# Recognition of a DUF3052 protein by an antibody Fv

The target, a DUF3052 domain-containing protein from Alphaproteobacteria: MRTSSPAGYSGRPLVAKLGFKPGWSVRAINPPPHYADLMAEAVDIRFDPDARDADAAHLFLHGPEPLAEVAATEIAHLRPGGMLWLSWAKKSSPRHAGITEDLLRAEVLPLGWVDVKVCAVDADWSGLKFLRRRG

The starting Fv, with heavy (HC) and light (LC) chains: VH: EVQLVESGGGLVQPGRSLRLSCAASGFTLIILKSNWVRQAPGKGLEWVSGISGRRGSTSYADSVQGRFTISRDNGKNSLYLQMNSLRAEDTALYFCAKYVAEPGSVTLYYVWGQGTMVTVSS VL: QSELTQPRSVSGSPGQSVTISCTGSSSNIGFYPLVHWYQQHPGKAPKLLISGVSIRASGVPDRFSGSKSGNTASLTISGLQAEDEADYYCQSTGYSSSRSVFGTGTDVTVL

Computed backbone of the complex, before any changes:
């Protein structure tokens, strides 16, 4: 899963892999210091952790967070049809804090949101995309 | 509607133990965090202990660390607080409080019980 | 001390706005913003007003709003009404320990 190459398999910009679109507002919560560099190819996207009715949220989990509470809170700030990305440090990263895809699913699926995509954010971070389950 | 009912309070001597319980009724909500919060007569709110998420991560205020133990039984929708080595300063009304979400809509609430009184005196 | 500092009391006339501050540290307010606000009338259990800094709880009038700047969270009550006379508490969760802490409490008086 981890590679030495930037941008992962596809060579697509990270912003495109995350599915962020021009005109959007995105809540980037607790991102790594180099997040702006990761999003350098973003066009007409406002990254604002205080945005209401946001198109997306990208929440970085560093380990001690009350995951269920923070995920539910970020979901509540999304517009109908918005997306949630949860990122955690890969097992191979020195930042790894025991967070796994299975843990993320266990805490988020009961909220009525389902995981639909995984991608590498960079050498240290993975991301898992959640959308509201269709009724 | 969800109601939380605390029980197990009472008058005890210093050094003794009590176990508080909190039972949920009418429950269909997702529990994000469960807490014990206390309020000494005429004083403000003091968070005592919490247990969060499906991991069940526990945490305690410094004033009770090592003496109190929070636990839960998810099958019974019950929350407990084991209070050992009780002191006069533990005298308070003890509330069960839960941060919850409605399934589907993720509408967030905090639900509080009415509290159970613990009095620690000789 | 890990407590969040609030003014002891605040007063206002009906229709005025009042703001209650809740000052902590970078580790419990500045960095990670799970700040909740509660209203407590005498003899009653606390009631959630605001969760996650700025999300009003269901059924809470829009005259209640929350915000954060630096290490200070704020609750604003615009258009103050008699029933707003109560004690108000903030609460935060620390970044590194999942510990929670309440503010010292603020008594709001409607003149």
């Amino acid at each position: 899963m981890r590679t030495s190459s930037p941008a992962g398999y596809s060579g697509r910009p990270l912003v495109a892999k995350l599915g962020f679109k021009p005109g959007w507002s995105v809540r980037a919560i607790n991102p790594p210091p180099h997040y702006a560099d990761l999003m350098a190819e973003a066009v007409d996207i406002r990254f604002d952790p205080d945005a209401r009715d946001a198109d997306a949220a990208h929440l970085f989990l560093h380990g001690p967070e009350p995951l269920a509470e923070v995920a539910a809170t970020e979901i509540a700030h999304l517009r109908p049809g918005g997306m949630l990305w949860l990122s955690w440090a890969k097992k191979s990263s020195p930042r790894h804090a025991g967070i796994t895809e299975d843990l993320l699913r266990a805490e988020v699926l009961p909220l009525g949101w389902v995981d639909v995509k995984v991608c590498a954010v960079d050498a240290d971070w993975s991301g898992l995309k959640f959308l509201r389950r269709r009724g | 509607e969800v109601q939380l009912v605390e029980s197990g309070g009472g008058l005890v001597q210093p050094g003794r133990s009590l176990r508080l319980s909190c039972a949920a009724s009418g429950f269909t909500l997702i529990i994000l965090k469960s807490n014990w919060v206390r309020q000494a007569p005429g004083k403000g709110l003091e968070w005592v202990s919490g247990i969060s998420g499906r991991r069940g991560s526990t945490s305690y205020a410094d004033s009770v660390q090592g003496r109190f133990t929070i636990s839960r039984d998810n099958g019974k929708n019950s929350l407990y607080l084991q209070m050992n080595s009780l002191r006069a300063e533990d005298t308070a009304l003890y509330f069960c409080a839960k941060y919850v979400a409605e399934p589907g809509s993720v509408t967030l609430y905090y639900v509080w019980g009415q509290g159970t009184m613990v009095t620690v005196s000789s | 001390q890990s407590e969040l500092t609030q003014p002891r009391s605040v007063s206002g006339s009906p229709g005025q706005s009042v703001t209650i501050s809740c000052t902590g540290s970078s580790s419990n307010i500045g960095f990670y913003p799970l700040v909740h606000w509660y209203q407590q009338h005498p003899g009653k259990a606390p009631k959630l007003l605001i969760s996650g800094v700025s999300i009003r709880a269901s059924g809470v009038p829009d005259r209640f709003s929350g915000s954060k700047s630096g290490n200070t969270a704020s609750l604003t009550i615009s258009g103050l009404q008699a029933e707003d006379e109560a004690d108000y508490y903030c609460q935060s969760t620390g970044y590194s320990s999942s510990r929670s802490v309440f503010g010292t409490g603020t008594d709001v008086t409607v003149l």

Residues are numbered sequentially along each chain, not by an antibody scheme. All structures and binding outcomes came from computational prediction, and none was measured.

The site centered on target helix residues from Ala68 to His77 and from Leu103 to Leu111, together with neighboring loops. It mixed nonpolar side chains with the acids Glu65, Glu69 and Glu107. Each mutant was built on, and compared with, the best design to that point, called the parent.

## 1. HC R54N

HC Arg54, in CDR-H2, lay against target Ala106 and Glu107, its backbone hydrogen-bonded to the latter. Under R54N, predicted binding was worse, and the parent stayed. The mutant could not be placed reliably, but asparagine may have lacked the reach or charge to suit this acidic spot.

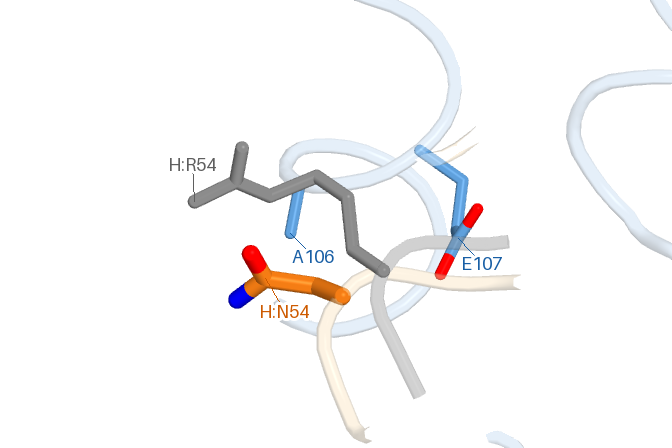
HC R54N, with the old side chain in gray, the new in orange, and target Ala106 and Glu107 in blue. In every panel, a dashed line is a polar contact in that particular model; the text follows the consensus of the predictions, so the two can differ.

## 2. HC S105W

HC Ser105, in CDR-H3, only grazed target Arg132. Taken on its own, S105W appeared to disfavor modelled binding and was dropped. No dependable structure emerged, so crowding by the large indole remained a conjecture.

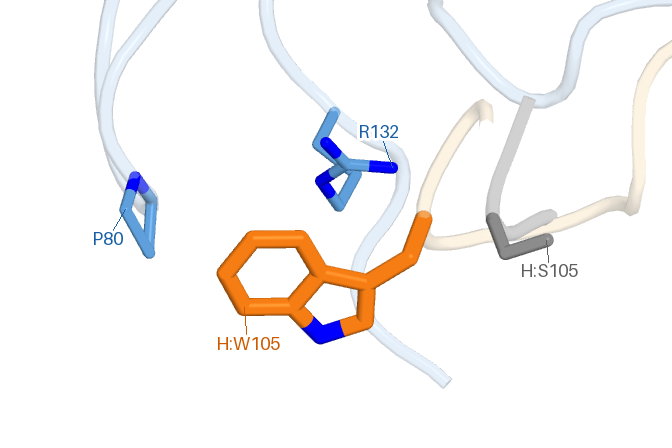
HC S105W with target Pro80 and Arg132.

## 3. HC G53H and S105G

HC Gly53, in CDR-H2, brushed target Ala68 and Glu107, as HC Ser105 did target Arg132. With G53H and S105G, predicted affinity rose sharply, and the double mutant became the parent.

HC His53 found no lasting partner, and HC Gly105 only skimmed the target. Elsewhere, HC Arg55 gained a salt bridge and HC Ser57 a hydrogen bond to target Glu65, while HC Arg54 lost its backbone bond and HC Val106 some packing. The loops may have settled differently, though neither swap could be credited alone.

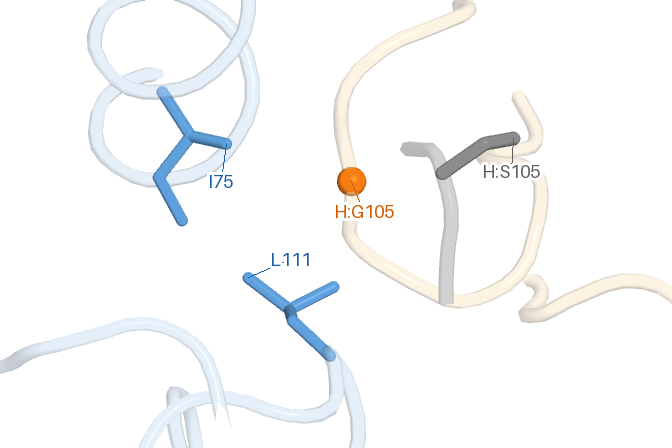
HC S105G with target Ile75 and Leu111, the old binder superimposed on the new pose.

## 4. LC P33N

LC Pro33, in CDR-L1, made glancing contact with target Ile29. In the event of P33N, affinity was expected to decrease greatly, so proline stayed. LC Asn33 hydrogen-bonded to the backbone of target Pro49, but HC Arg55 and Ser57 lost their bonds to target Glu65. Removing the rigid ring may have altered how the whole Fv sat.

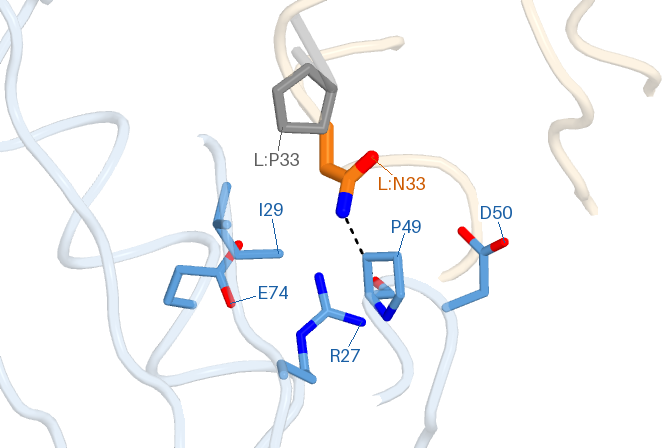
LC P33N with target Arg27, Ile29, Pro49, Asp50 and Glu74.

## 5. HC G104K

The backbone of HC Gly104, in CDR-H3, hydrogen-bonded to target Trp113 and the backbone of target Leu111. The G104K mutant was predicted to bind far more loosely and was discarded. Its placement was uncertain, but such a close backbone approach probably depended on glycine's small size or conformational freedom.

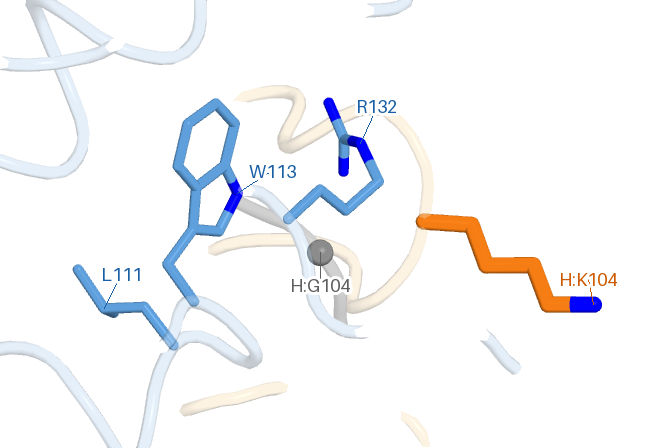
HC G104K with target Leu111, Trp113 and Arg132.

## 6. HC Y109N

HC Tyr109, in CDR-H3, had no consistent contact with the target. The Y109N form gripped far more tightly in the prediction and became the parent. HC Asn109 also stayed off the target, but HC Lys33 gained a salt bridge to target Glu69, and LC Leu34 met target Thr73. The effect was presumably indirect, perhaps because losing the ring let nearby loops shift.

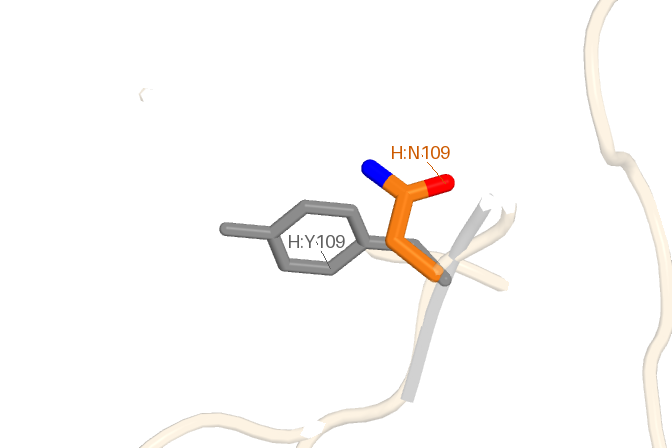
HC Y109N, with no target residue near enough to draw.

## 7. HC K33E and R54N

HC Lys33, in CDR-H1, paired with target Glu69, while HC Arg54 touched target Glu107 and bonded to the backbone of target Ala106. Under K33E and R54N, computed binding was far worse, and neither was kept.

HC Asn54 hydrogen-bonded to target Glu107, but HC Glu33 put a negative charge beside target Glu69, and HC Arg55 lost its salt bridge. Repulsion plausibly contributed, although R54N alone had already hurt an earlier parent.

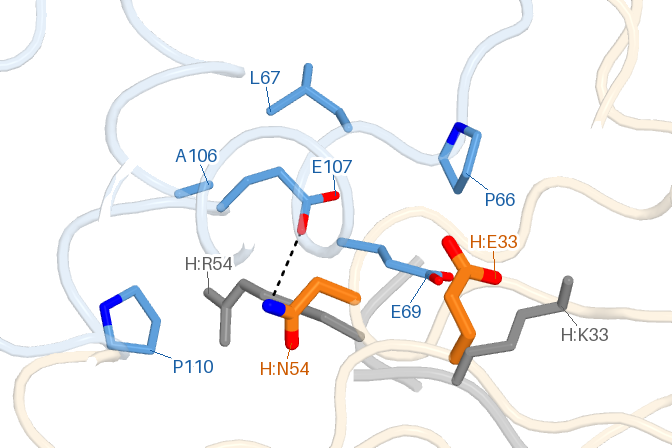
HC K33E and R54N with target Glu69, Ala106, Glu107 and their neighbors.

## 8. HC R54E

HC Arg54 still engaged target Ala106 and Glu107. By itself, R54E appeared to disfavor predicted binding, and arginine remained. HC Glu54 rested on both residues without the hydrogen bond to target Ala106. Like the asparagine result, this suggested a preference for a long, positive hydrogen-bond donor.

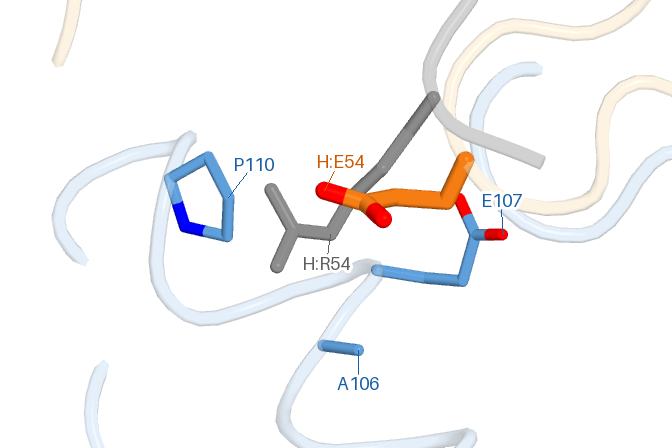
HC R54E with target Ala106, Glu107 and Pro110.

## 9. HC I30Y and S52Y

HC Ile30, in CDR-H1, leaned on target Leu111, and HC Ser52, in CDR-H2, just reached target Glu65. With I30Y and S52Y, modelled affinity fell steeply, and the parent stood.

HC Tyr30 met target Pro110 instead of Leu111. HC Tyr52 covered target Glu65, Pro66 and Glu69, hydrogen-bonding to the last, which lost its contact with HC Leu32. Either ring may have been too bulky, despite the added contacts.

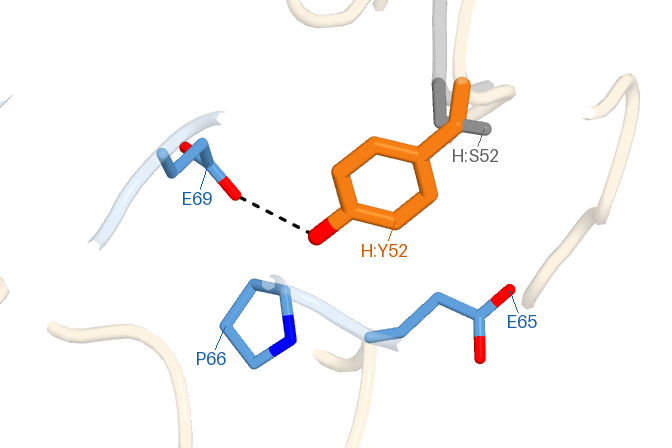
HC S52Y with target Glu65, Pro66 and Glu69.

## 10. LC P33N

In the parent carrying HC Y109N, LC Pro33 rested on target Val70. Given P33N, affinity was expected to stay about level, and the swap was not adopted. LC Asn33 hydrogen-bonded to target Glu74, perhaps offsetting the salt bridges lost by HC Lys33 and Arg55.

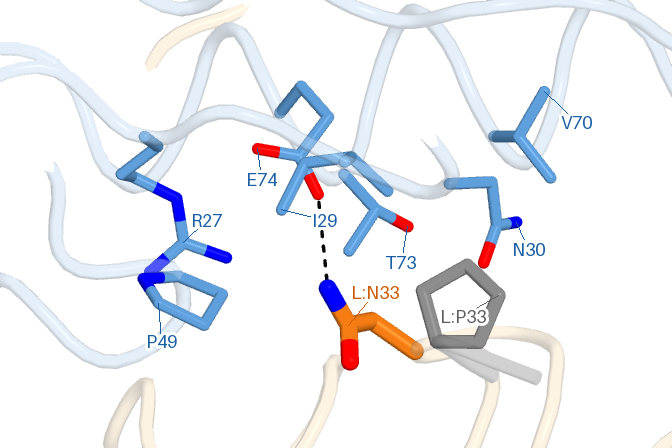
LC P33N with target residues including Ile29, Val70, Thr73 and Glu74.

## 11. LC S54D

LC Ser54, in CDR-L2, hydrogen-bonded to target His77. The S54D mutant was predicted to bind more tightly and became the parent. LC Asp54 kept that bond and also met target Arg52. Its negative charge probably suited this basic edge of the site, although no salt bridge was seen.

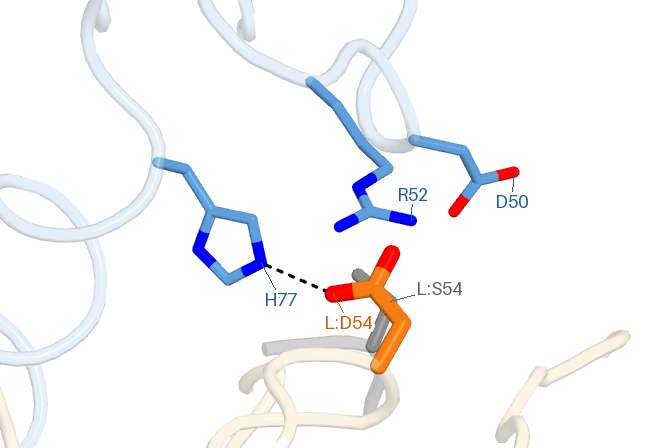
LC S54D with target Asp50, Arg52 and His77.

## 12. LC G52L

LC Gly52, in CDR-L2, bonded through its backbone to target His77. The G52L form had a weaker computed grip and was set aside. LC Leu52 pressed against target Thr73 and His77 without that bond. LC Tyr32 gained contacts while HC Leu32, Ser52 and Arg55 lost some, suggesting that the added bulk tilted the Fv.

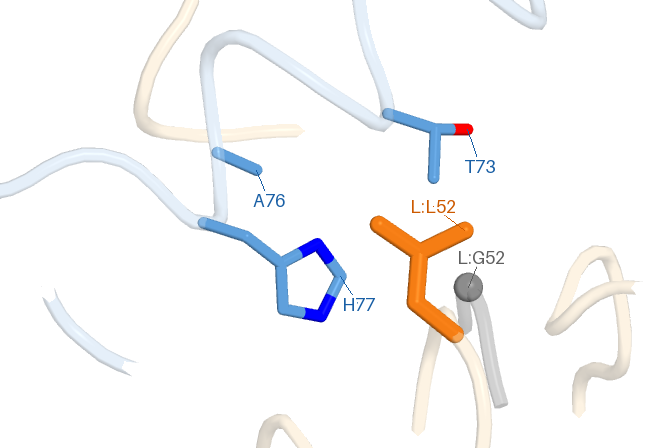
LC G52L with target Thr73, Ala76 and His77.

## 13. LC P33N

With LC Asp54 in place, LC Pro33 only skirted target Arg27, Ile29, Val70, Thr73 and Glu74. Under P33N, predicted binding was worse, and proline was retained. LC Asn33 held no stable contact, and HC Lys33 lost its salt bridge. Proline may have served mainly to shape the loop, with the cost of replacing it depending on the parent.

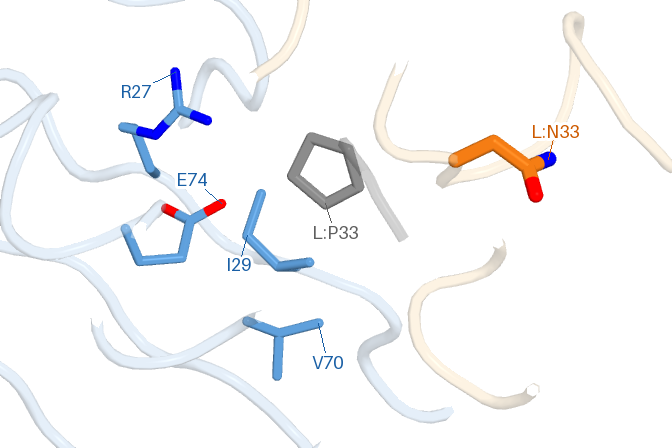
LC P33N with target Arg27, Ile29, Val70 and Glu74.

## 14. HC L32T

HC Leu32, in CDR-H1, covered target Ala68 and Ala72. Taken alone, L32T appeared to disfavor modelled binding strongly and was rejected. HC Thr32 touched target Ala68 and Glu69 but not Ala72, and neighboring HC Lys33 lost its hold on target Glu69. The shorter, more polar residue probably fitted the alanine patch poorly.

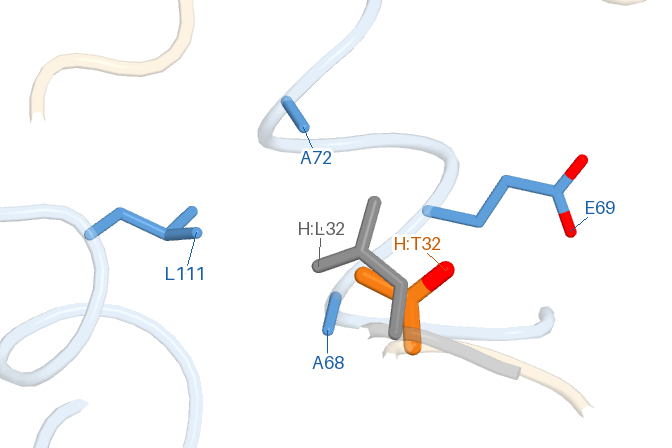
HC L32T with target Ala68, Glu69, Ala72 and Leu111.

## 15. HC G105A and LC Y32P

HC Gly105 lightly touched target Ala72, Ile75, Ala76, Leu111 and Arg132. LC Tyr32, in CDR-L1, nestled against target Leu59, Pro66 and Val70 and bonded to the backbone of target His62. With G105A and Y32P, predicted affinity fell, and the parent stayed.

LC Pro32 merely grazed target Asn30, and HC Ala105 target Arg132, while HC Gly104 lost its bond to target Trp113. The missing tyrosine, a disturbed CDR-H3, or both could have been responsible.

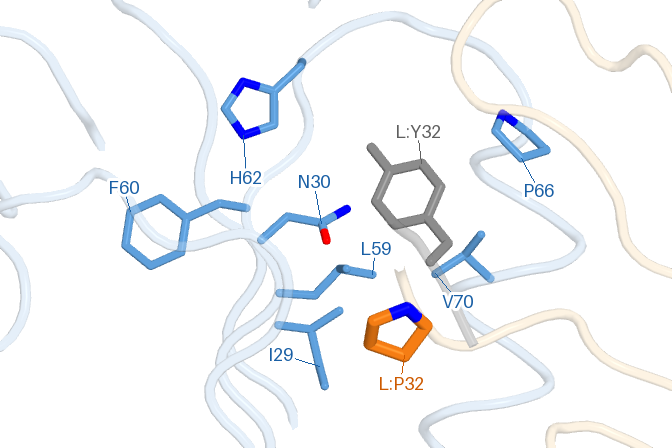
LC Y32P with target residues including Asn30, Leu59, His62, Pro66 and Val70.

## 16. LC Y95R

LC Tyr95, in CDR-L3, lay against target His62. After Y95R, affinity was expected to stay roughly put, and tyrosine was kept. LC Arg95 made only faint contact with target His62, Glu65 and Pro66, suggesting that the aromatic packing was dispensable.

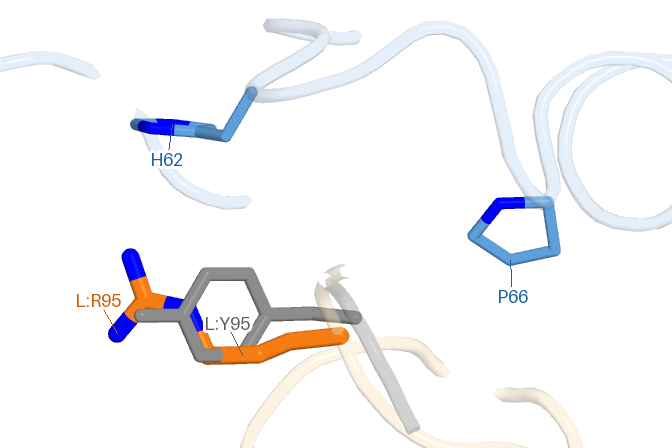
LC Y95R with target His62 and Pro66.

## The best design and the target's preferences

Mutant 11 was the best overall, with far better predicted binding than the start. It carried HC G53H, S105G and Y109N, and LC S54D.

Its sequence: VH: EVQLVESGGGLVQPGRSLRLSCAASGFTLIILKSNWVRQAPGKGLEWVSGISHRRGSTSYADSVQGRFTISRDNGKNSLYLQMNSLRAEDTALYFCAKYVAEPGGVTLNYVWGQGTMVTVSS VL: QSELTQPRSVSGSPGQSVTISCTGSSSNIGFYPLVHWYQQHPGKAPKLLISGVDIRASGVPDRFSGSKSGNTASLTISGLQAEDEADYYCQSTGYSSSRSVFGTGTDVTVL

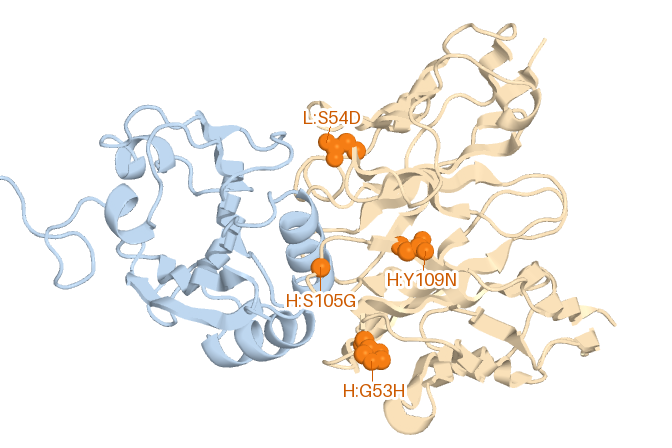
The final complex, with the target in pale blue, the binder in pale orange, and side chains that differ from the start as orange spheres.

The predictions favored nonpolar cover for the target helix from Ala68 to His77. The evidence was clearest for leucine at HC 32, while HC Leu108 and LC Tyr32, Leu34 and Ile55 also lined it without being tested singly. Around this core they favored complementary charges: HC Lys33, Arg54 and Arg55 by target Glu69, Glu107 and Glu65, respectively, and LC Asp54 by target Arg52 and His77.

They also favored glycine where the backbone bonded to the target, at HC 104 and LC 52, and asparagine over tyrosine at HC 109. HC His53 and Gly105 were favored as a pair, and proline was the safer choice at LC 33, whereas LC 95 tolerated arginine. The predictions argued against acids facing the target's glutamates, large side chains at HC 104, HC 105 or LC 52, and paired tyrosines at HC 30 and 52.